# A minibinder against a Bacteroidota ankyrin repeat protein

The target is an ankyrin repeat domain-containing protein from Bacteroidota.

Target sequence: MPDYNDILYAAETHAVDEIKAYFNKGGSPNEVHDGMPVFTMMVEMYARGPRFKECVQAFIDAGLDYEYKALLAVFAHDEEMLKQALTIDPSAVNKTYSLYNNTYTPLTGGTLMHFCAEYNSLACAKILLQHGADVNAKAAYDDHGFGGHTPIFHTVNQNGNSSVDMLHFLLQNGTDLFYTVKGLIWGRGYEWETFIPSVNPISYAMMGSLPQFHRKEQTIMEVVSLLIKHAYGIDYVPMNVPNAYLKRDKMYYI

Starting binder: MSKKKKRVLNLAILLIDEIPDLAEEIIKFLSEALGNVDNDDDYDDVFEKLLERFGPFGFFFFFRR

Folding the sequences together gives this model.
């Protein structure tokens, strides 16, 4: 029987071939560690690399049991799975999900469109829109009224502009760039918990020059310029990012 | 190759995939750290240092509570 640590180590590093090898040796995709399925642990990590969807597919191919079939389709970028899930349960188009995850932009109470924005699942987003998904759906609010952000917030400050396809899709389909949230909480419940006050998608795009993000200033400026053009019709390219003076090494724990 | 060394190399691959603009820096850091490994337990220290230097917050909260 395969060593349980092998699947944990493979999943935490998106080692697709090692995940497949674990299952081929008789390991189960439905294994639980400390009361949580390994699959759930993997999707709750903040890792958005290009191999993520292949890791998800490896679990699916091995017989993963996952309650939320439409959400699973979004993680796998699987159009057919999503269509089948929406045929079985049309109300899933606007269903909200309360999953624990370590994202910066919270996914608590997010719709499938929020997850598409976070994971750049463009093909699924197009299907959702055809089924009446709201591109301006609001995620959950906490007891202070923080949260309530829309899908585009998940696209505007990612490393490497990883959700650029979804950013353009949302801009082309009626996203509200003037909608302002009271605030967002990064890392709620952890020592790095960070309050982001009063942002709309444009001001939120300027965030994320923290050392741990590794966003290039050029990427930030390009996203902000795109948003200003869509919101105001103005051709303006920022010359500087407000957070550019923060040294990466000094910001790990502030 | 030991399992602990493989885990370190797999983390480096994940980080390079996440932040490809830092690939040369990650490889340089890893090469120097591996050059100082004396025993298998040292690979756990290399893993933690690699995460601290290059990993976004949240990469290991779930696995390291």
């Amino acid at each position: 029987m395969p060593d349980y640590n092998d699947i944990l180590y493979a999943a935490e590093t998106h080692a697709v071939d090692e995940i497949k090898a674990y299952f081929n040796k008789g390991g189960s995709p439905n294994e639980v560690h400390d009361g949580m399925p390994v699959f759930t642990m993997m999707v709750e990590m903040y890792a958005r690399g290009p191999r993520f969807k292949e890791c998800v597919q490896a679990f699916i191919d091995a017989g993963l049991d996952y309650e939320y079939k439409a959400l699973l389709a979004v993680f796998a970028h699987d159009e057919e799975m999503l269509k089948q899930a929406l045929t079985i349960d049309p109300s899933a188009v606007n269903k909200t999900y309360s999953l624990y995850n370590n994202t910066y932009t919270p996914l608590t109470g997010g719709t499938l469109m929020h997850f598409c924005a976070e994971y750049n699942s463009l093909a699924c987003a197009k299907i959702l829109l055809q089924h009446g998904a709201d591109v301006n759906a609001k995620a959950a609010y906490d007891d202070h009224g923080f949260g309530g952000h829309t899908p585009i917030f998940h696209t505007v400050n990612q490393n490497g502009n990883s959700s650029v396809d979804m950013l353009h899709f949302l801009l082309q389909n009626g996203t509200d760039l003037f909608y302002t949230v009271k605030g967002l909480i990064w890392g709620r419940g952890y020592e790095w918990e960070t309050f982001i006050p009063s942002v709309n998608p444009i001001s939120y795009a300027m965030m994320g020059s923290l050392p741990q993000f590794h966003r290039k200033e050029q990427t930030i400026m390009e996203v902000v310029s795109l948003l200003i053009k869509h919101a105001y019709g103005i051709d303006y390219v920022p010359m500087n990012v407000p957070n550019a003076y923060l040294k990466r090494d000094k910001m790990y724990y502030i | 190759m030991s399992k602990k060394k493989k885990r370190v190399l797999n983390l480096a691959i994940l980080l390079i995939d996440e932040i490809p603009d830092l690939a040369e820096e990650i490889i340089k850091f890893l090469s120097e750290a591996l050059g100082n490994v004396d025993n298998d337990d040292d690979y756990d220290d290399v893993f933690e240092k690699l995460l601290e230097r290059f990993g976004p917050f949240g990469f290991f909260f779930f696995f390291r509570r």

All structures and effects described here come from computation, and none from experiment.

## The binder's first helix and aromatic tail

The K6N+L14N+F61I variant of the binder is predicted to engage the target less strongly than the parent, the best design so far. In the first helix, L14 lies against the target's T13, H14 and A47, whereas the polar N14 keeps only T13. N6 hydrogen-bonds to the target's E18, and I61 retains the contact with its Y190. Lost nonpolar contact at position 14 is a plausible cause, but this step does not separate the mutations.

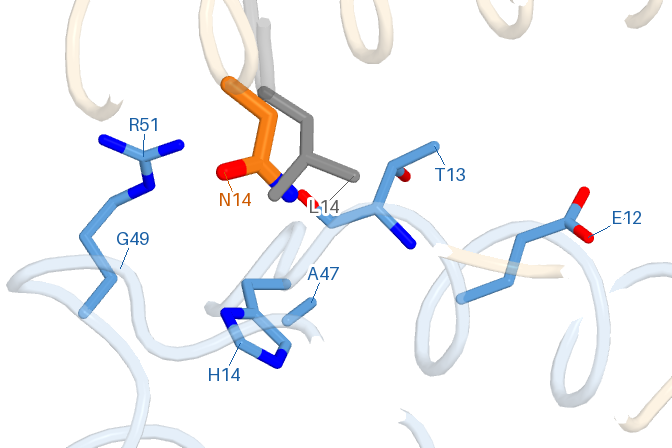
L14N near the target's T13, H14 and A47, with the old side chain gray, the new one orange and target residues blue. Dashes in these pictures mark polar contacts in a single prediction; the text goes by what most predictions agree on, which may be fewer bonds.

Taken alone, F63W may well bind about as tightly as the parent, according to the model. The larger ring rests on the target's L8 and E12, which F63 only grazes. Backbone hydrogen bonds from the binder's F54 to the target's H214, and from its G58 to the target's N102, disappear, perhaps offsetting the added contact.

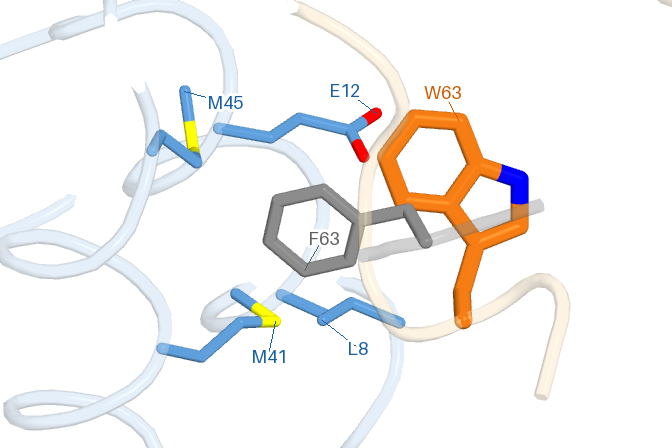
F63W beside the target's L8 and E12.

## Around the target's G49, Y104 and Y190

Versus the parent, E18D+R53A+F54L is predicted to bind about equally well. The binder's shorter D18 still hydrogen-bonds to the backbone of the target's R48 and G49. The binder shifts, bringing A53 against the target's Y253 and I254, and moving position 54 from the target's H214 to its M251. These contacts may compensate for losses along the binder's 56–58 loop.

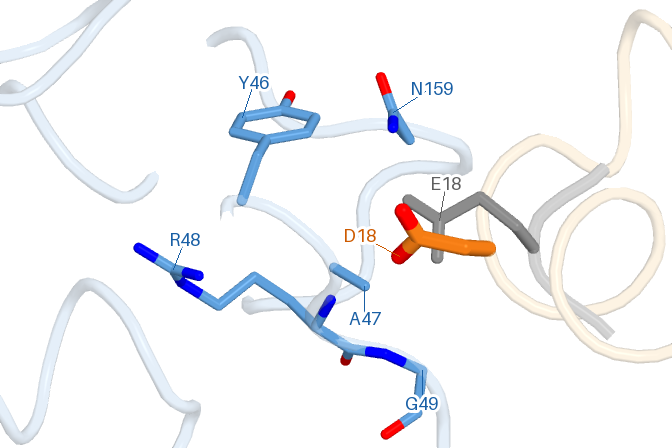
E18D beside the target's R48 and G49.

Relative to the parent, F57G probably binds about the same in the model. The binder's F57 lies against the target's W192 and Q212 and makes a backbone hydrogen bond to its Y104. Glycine leaves only faint contact with Y104 and W192, so the ring appears dispensable despite its aromatic surroundings.

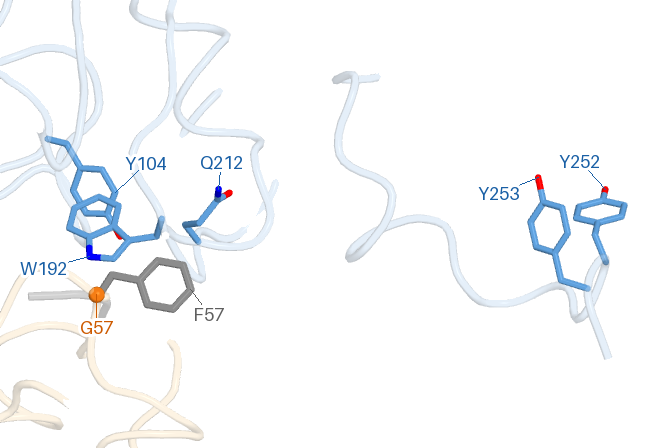
F57G near the target's Y104, W192 and Q212.

Predicted affinity following R7M+E25N+F57Y decreases from that of the parent. The uncharged M7 stays against the target's Y9 but cannot keep R7's salt bridge to its E12. Position 25, in the second helix, makes no lasting contact before or after. The binder shifts, Y57 moves to the target's Y253, and the binder's N10 loses the target's T13 and E18. Any of these rearrangements could contribute.

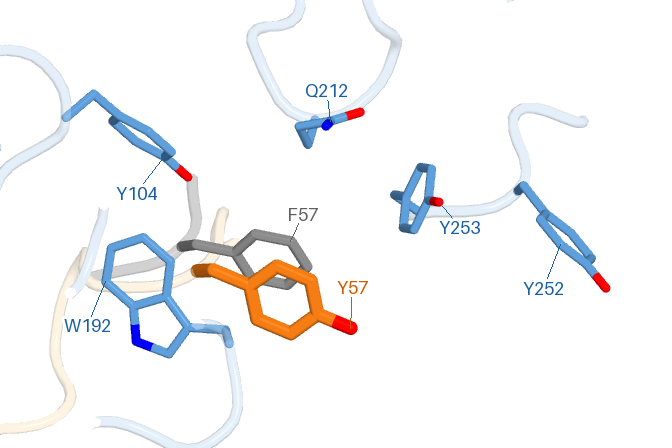
F57Y with the target's Y104, W192, Q212 and Y253.

The model's output for R7D+E25R+F61I is greatly impaired binding compared with the parent. No reliable arrangement of the complex emerges, so the new contacts are unknown. D7 would put a negative charge where arginine pairs with the target's E12, making repulsion a reasonable suspect, although the other mutations may share the cost.

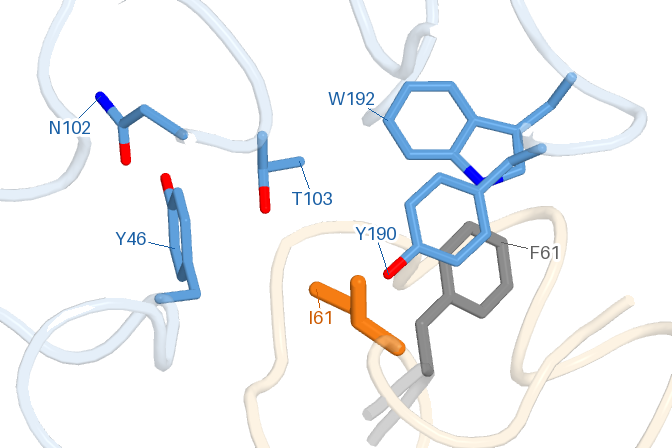
F61I near the target's Y190 and W192.

## Opposite the target's T13 and E18

The N10S variant is predicted to engage the target less strongly than the parent. The binder's N10 rests on the target's T13 and hydrogen-bonds to its E18. Serine keeps T13 but loses the bond, probably because it is too short, and the binder's K6 also leaves that glutamate. New contacts from F61 and F62 in the tail apparently do not make up the difference.

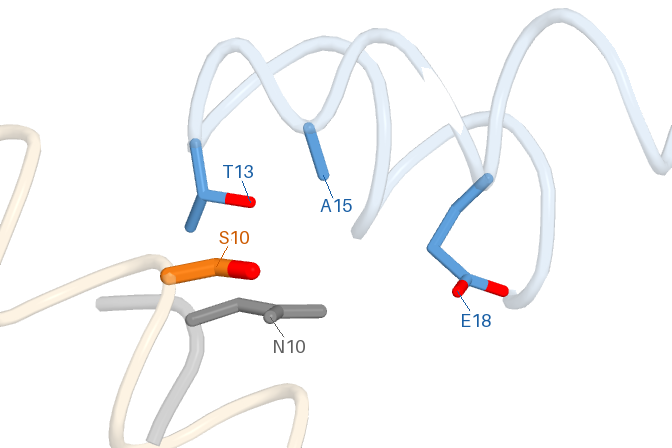
N10S beside the target's T13 and E18.

The N10T+D21T+R65W variant may well bind far less tightly than the parent, by the model's estimate. It replaces the amide at position 10, along with the binder residues that meet the target's K216 and Y190. The complex is too uncertain for contacts to be read. Threonine's short reach fits the serine result, but cannot be singled out.

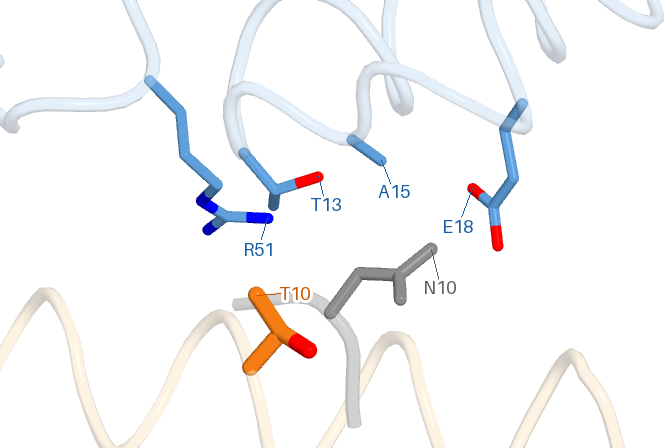
N10T near the target's T13, A15 and E18.

Versus the parent, N10A+D17N+F54W is predicted to bind far worse, again without a dependable placement. Alanine has no side-chain donor for the target's E18, D17N removes a charge beside the target's P50, and F54W adds bulk near its H214. Every replacement of N10 accompanies a predicted loss, though only N10S isolates the position.

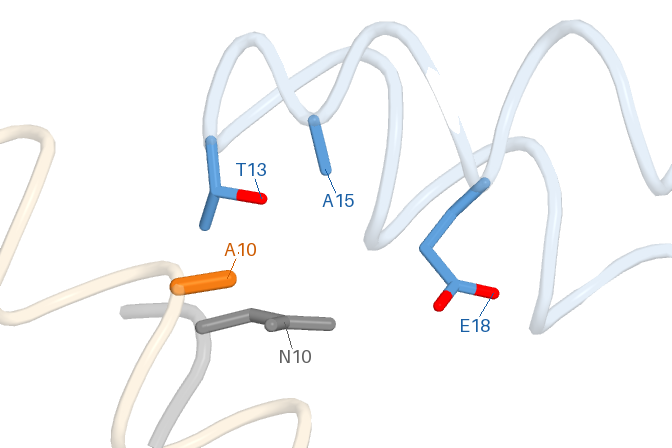
N10A near the target's T13, A15 and E18.

## The binder's nonpolar side chains

Relative to the parent, F57V probably binds about the same in the model. Valine retains contact with the target's W192 but gives up its Q212 and Y104. As with glycine, the result suggests that this loop position does not need a ring.

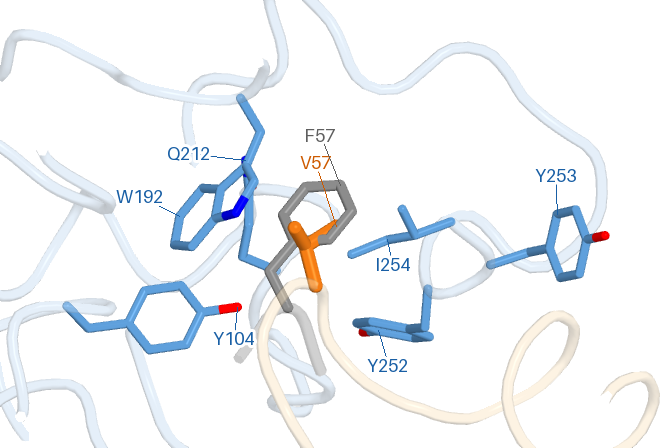
F57V with the target's Y104, W192 and Q212.

Predicted affinity following E25Q+E52L+F59V stays near that of the parent. Positions 25 and 52 make no persistent target contact in either form. The smaller V59 keeps the target's Y46 but loses its A47, while the binder's E18 settles closer against the target's R48 and G49. In this combination, a smaller nonpolar residue appears sufficient at 59.

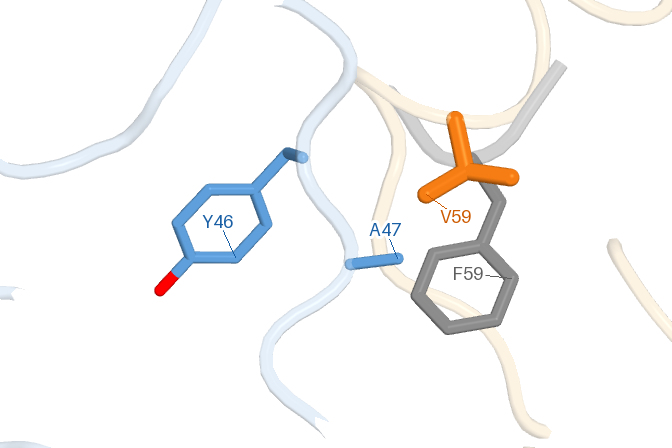
F59V beside the target's Y46 and A47.

For L11I, the model reports impaired binding compared with the parent. I11 makes fuller contact with the target's T13 than leucine does, yet the binder shifts and its L22 leaves the target's H214. Isoleucine branches next to the backbone and may sit less comfortably in the first helix, so a local gain could disturb the wider fit.

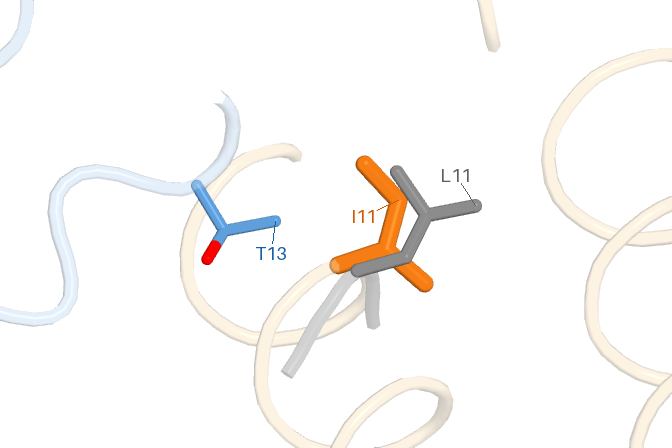
L11I beside the target's T13.

The L22I variant is predicted to engage the target about as strongly as the parent. This binder loop position loses its contact with the target's H214, while the nearby I19 gains one with the target's N159. The exchange may be roughly even.

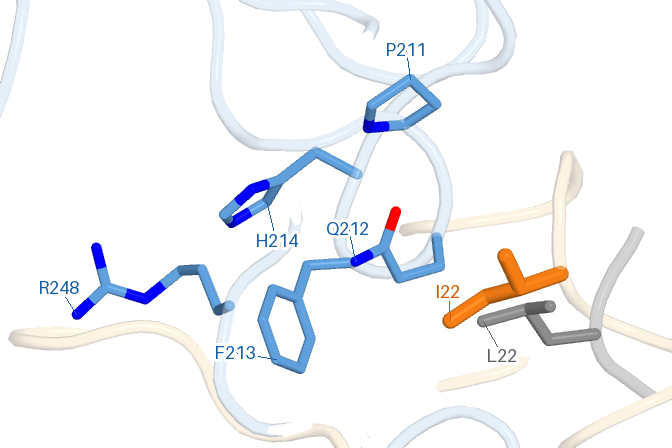
L22I near the target's H214.

## Along the target's A47–R51 loop

Taken alone, I13Q may well bind more tightly than the parent, according to the model, and it becomes the new parent. I13 in the first helix has no stable target contact, and Q13 only brushes the target's R51. The binder's E18 gains contact with the target's R48, and its F61 with the target's E12, while its F59 loses the target's A47. A polar amide may suit the arginine's neighborhood, but the contacts do not clearly explain the gain.

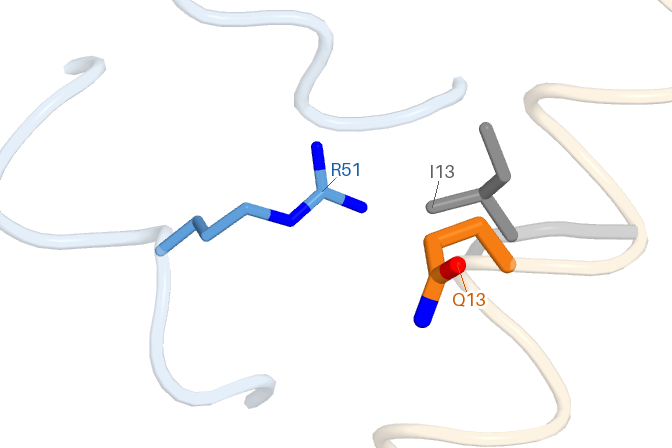
I13Q near the target's R51.

Versus the parent carrying Q13, D17E+E18M+R64K is predicted to bind better, and all its mutations are carried forward. E17 preserves the aspartate's contact with the target's P50 and its salt bridge to R51. M18 gives up glutamate's hydrogen bonds to the target's backbone and lies along its A47, R48 and G49. K64 just reaches the target's E191. Elsewhere, the binder's G58 forms backbone hydrogen bonds with the target's Y46 and N102, and its F59 meets the target's M45. Methionine may cover this loop without the cost of burying a charge, but the credit belongs to the combination.

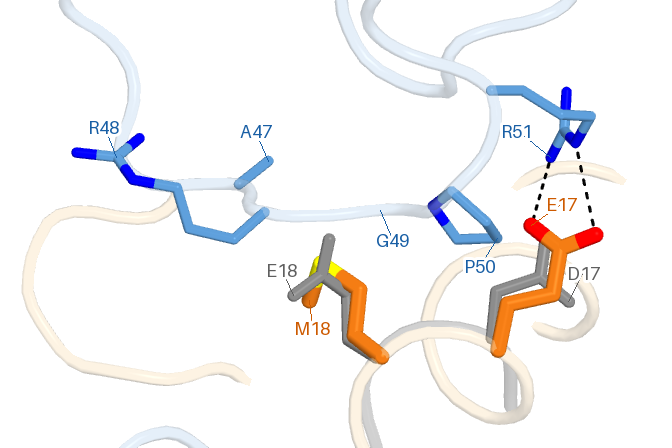
E18M and D17E along the target's A47, R48, G49, P50 and R51.

Relative to this new parent, M18A probably binds worse in the model, so methionine stays. Alanine only skims the target's R48, G49 and N159, and the binder's F59 loses the target's M45. Position 18 seems to need a side chain that can engage the loop, whether through methionine's nonpolar length or the hydrogen bonds of the earlier acids.

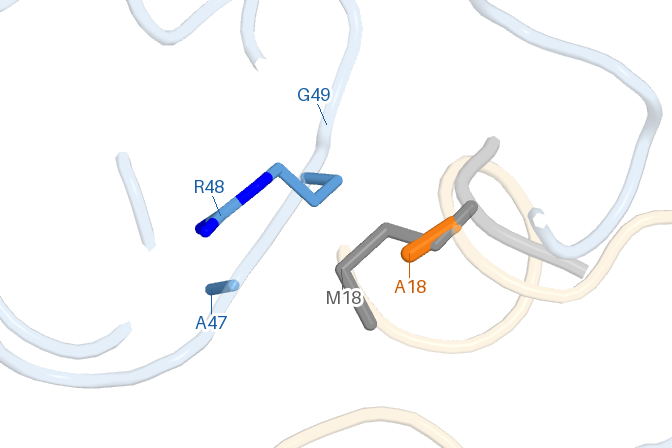
M18A beside the target's A47, R48 and G49.

## Beside the target's H214

Predicted affinity following F54M decreases from that of the parent, which is retained. F54, in the third helix, makes a backbone hydrogen bond to the target's H214, whereas M54 has no lasting contact. The binder's D21, P56 and F57 also lose interactions with the target's T219, Y46 and Y104, respectively. The ring may help position this region, although the earlier tolerance of leucine in a shifted, multiply mutated binder argues against a strict requirement.

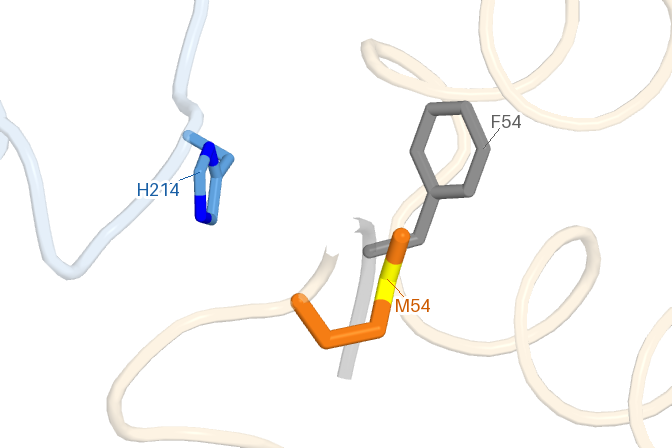
F54M near the target's H214.

## The interface as a whole

The best design carries I13Q+D17E+E18M+R64K. It is predicted to bind far better than the starting binder, with a confidently modelled interface.

Final binder: MSKKKKRVLNLAQLLIEMIPDLAEEIIKFLSEALGNVDNDDDYDDVFEKLLERFGPFGFFFFFKR

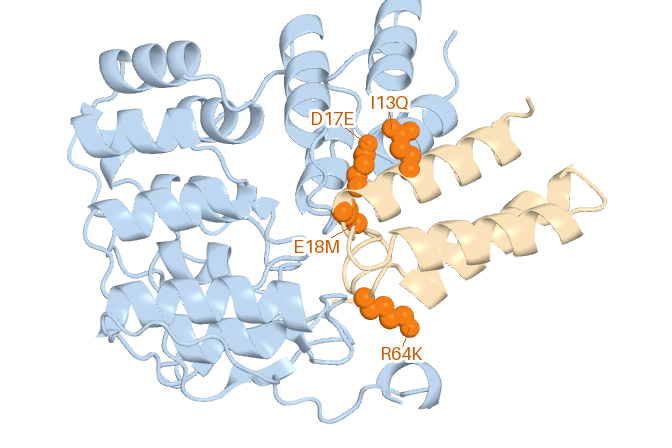
The final complex, with the target pale blue, the binder pale orange and side chains that differ from the start shown as orange spheres.

The predictions favor a first helix that meets the target's polar groups precisely. The clearest case is asparagine at 10, donating a hydrogen bond to the target's E18. Arginine at 7 opposite the target's E12, and leucine at 14 against its T13 and H14, also appear useful, though both are changed only in combinations. Along the target's A47–R51 loop, the favored set is glutamine at 13, an acid at 17 and methionine at 18.

Further along, the predictions favor phenylalanine at 54, with the binder's 56–59 loop resting against the target's M45–A47, N102 and Y104. Positions 22, 57, 59 and 63 tolerate some variation. They disfavor shortening N10, introducing isoleucine at 11, cutting position 18 back to alanine, placing methionine at 54 and, more tentatively, removing or reversing the charge at 7.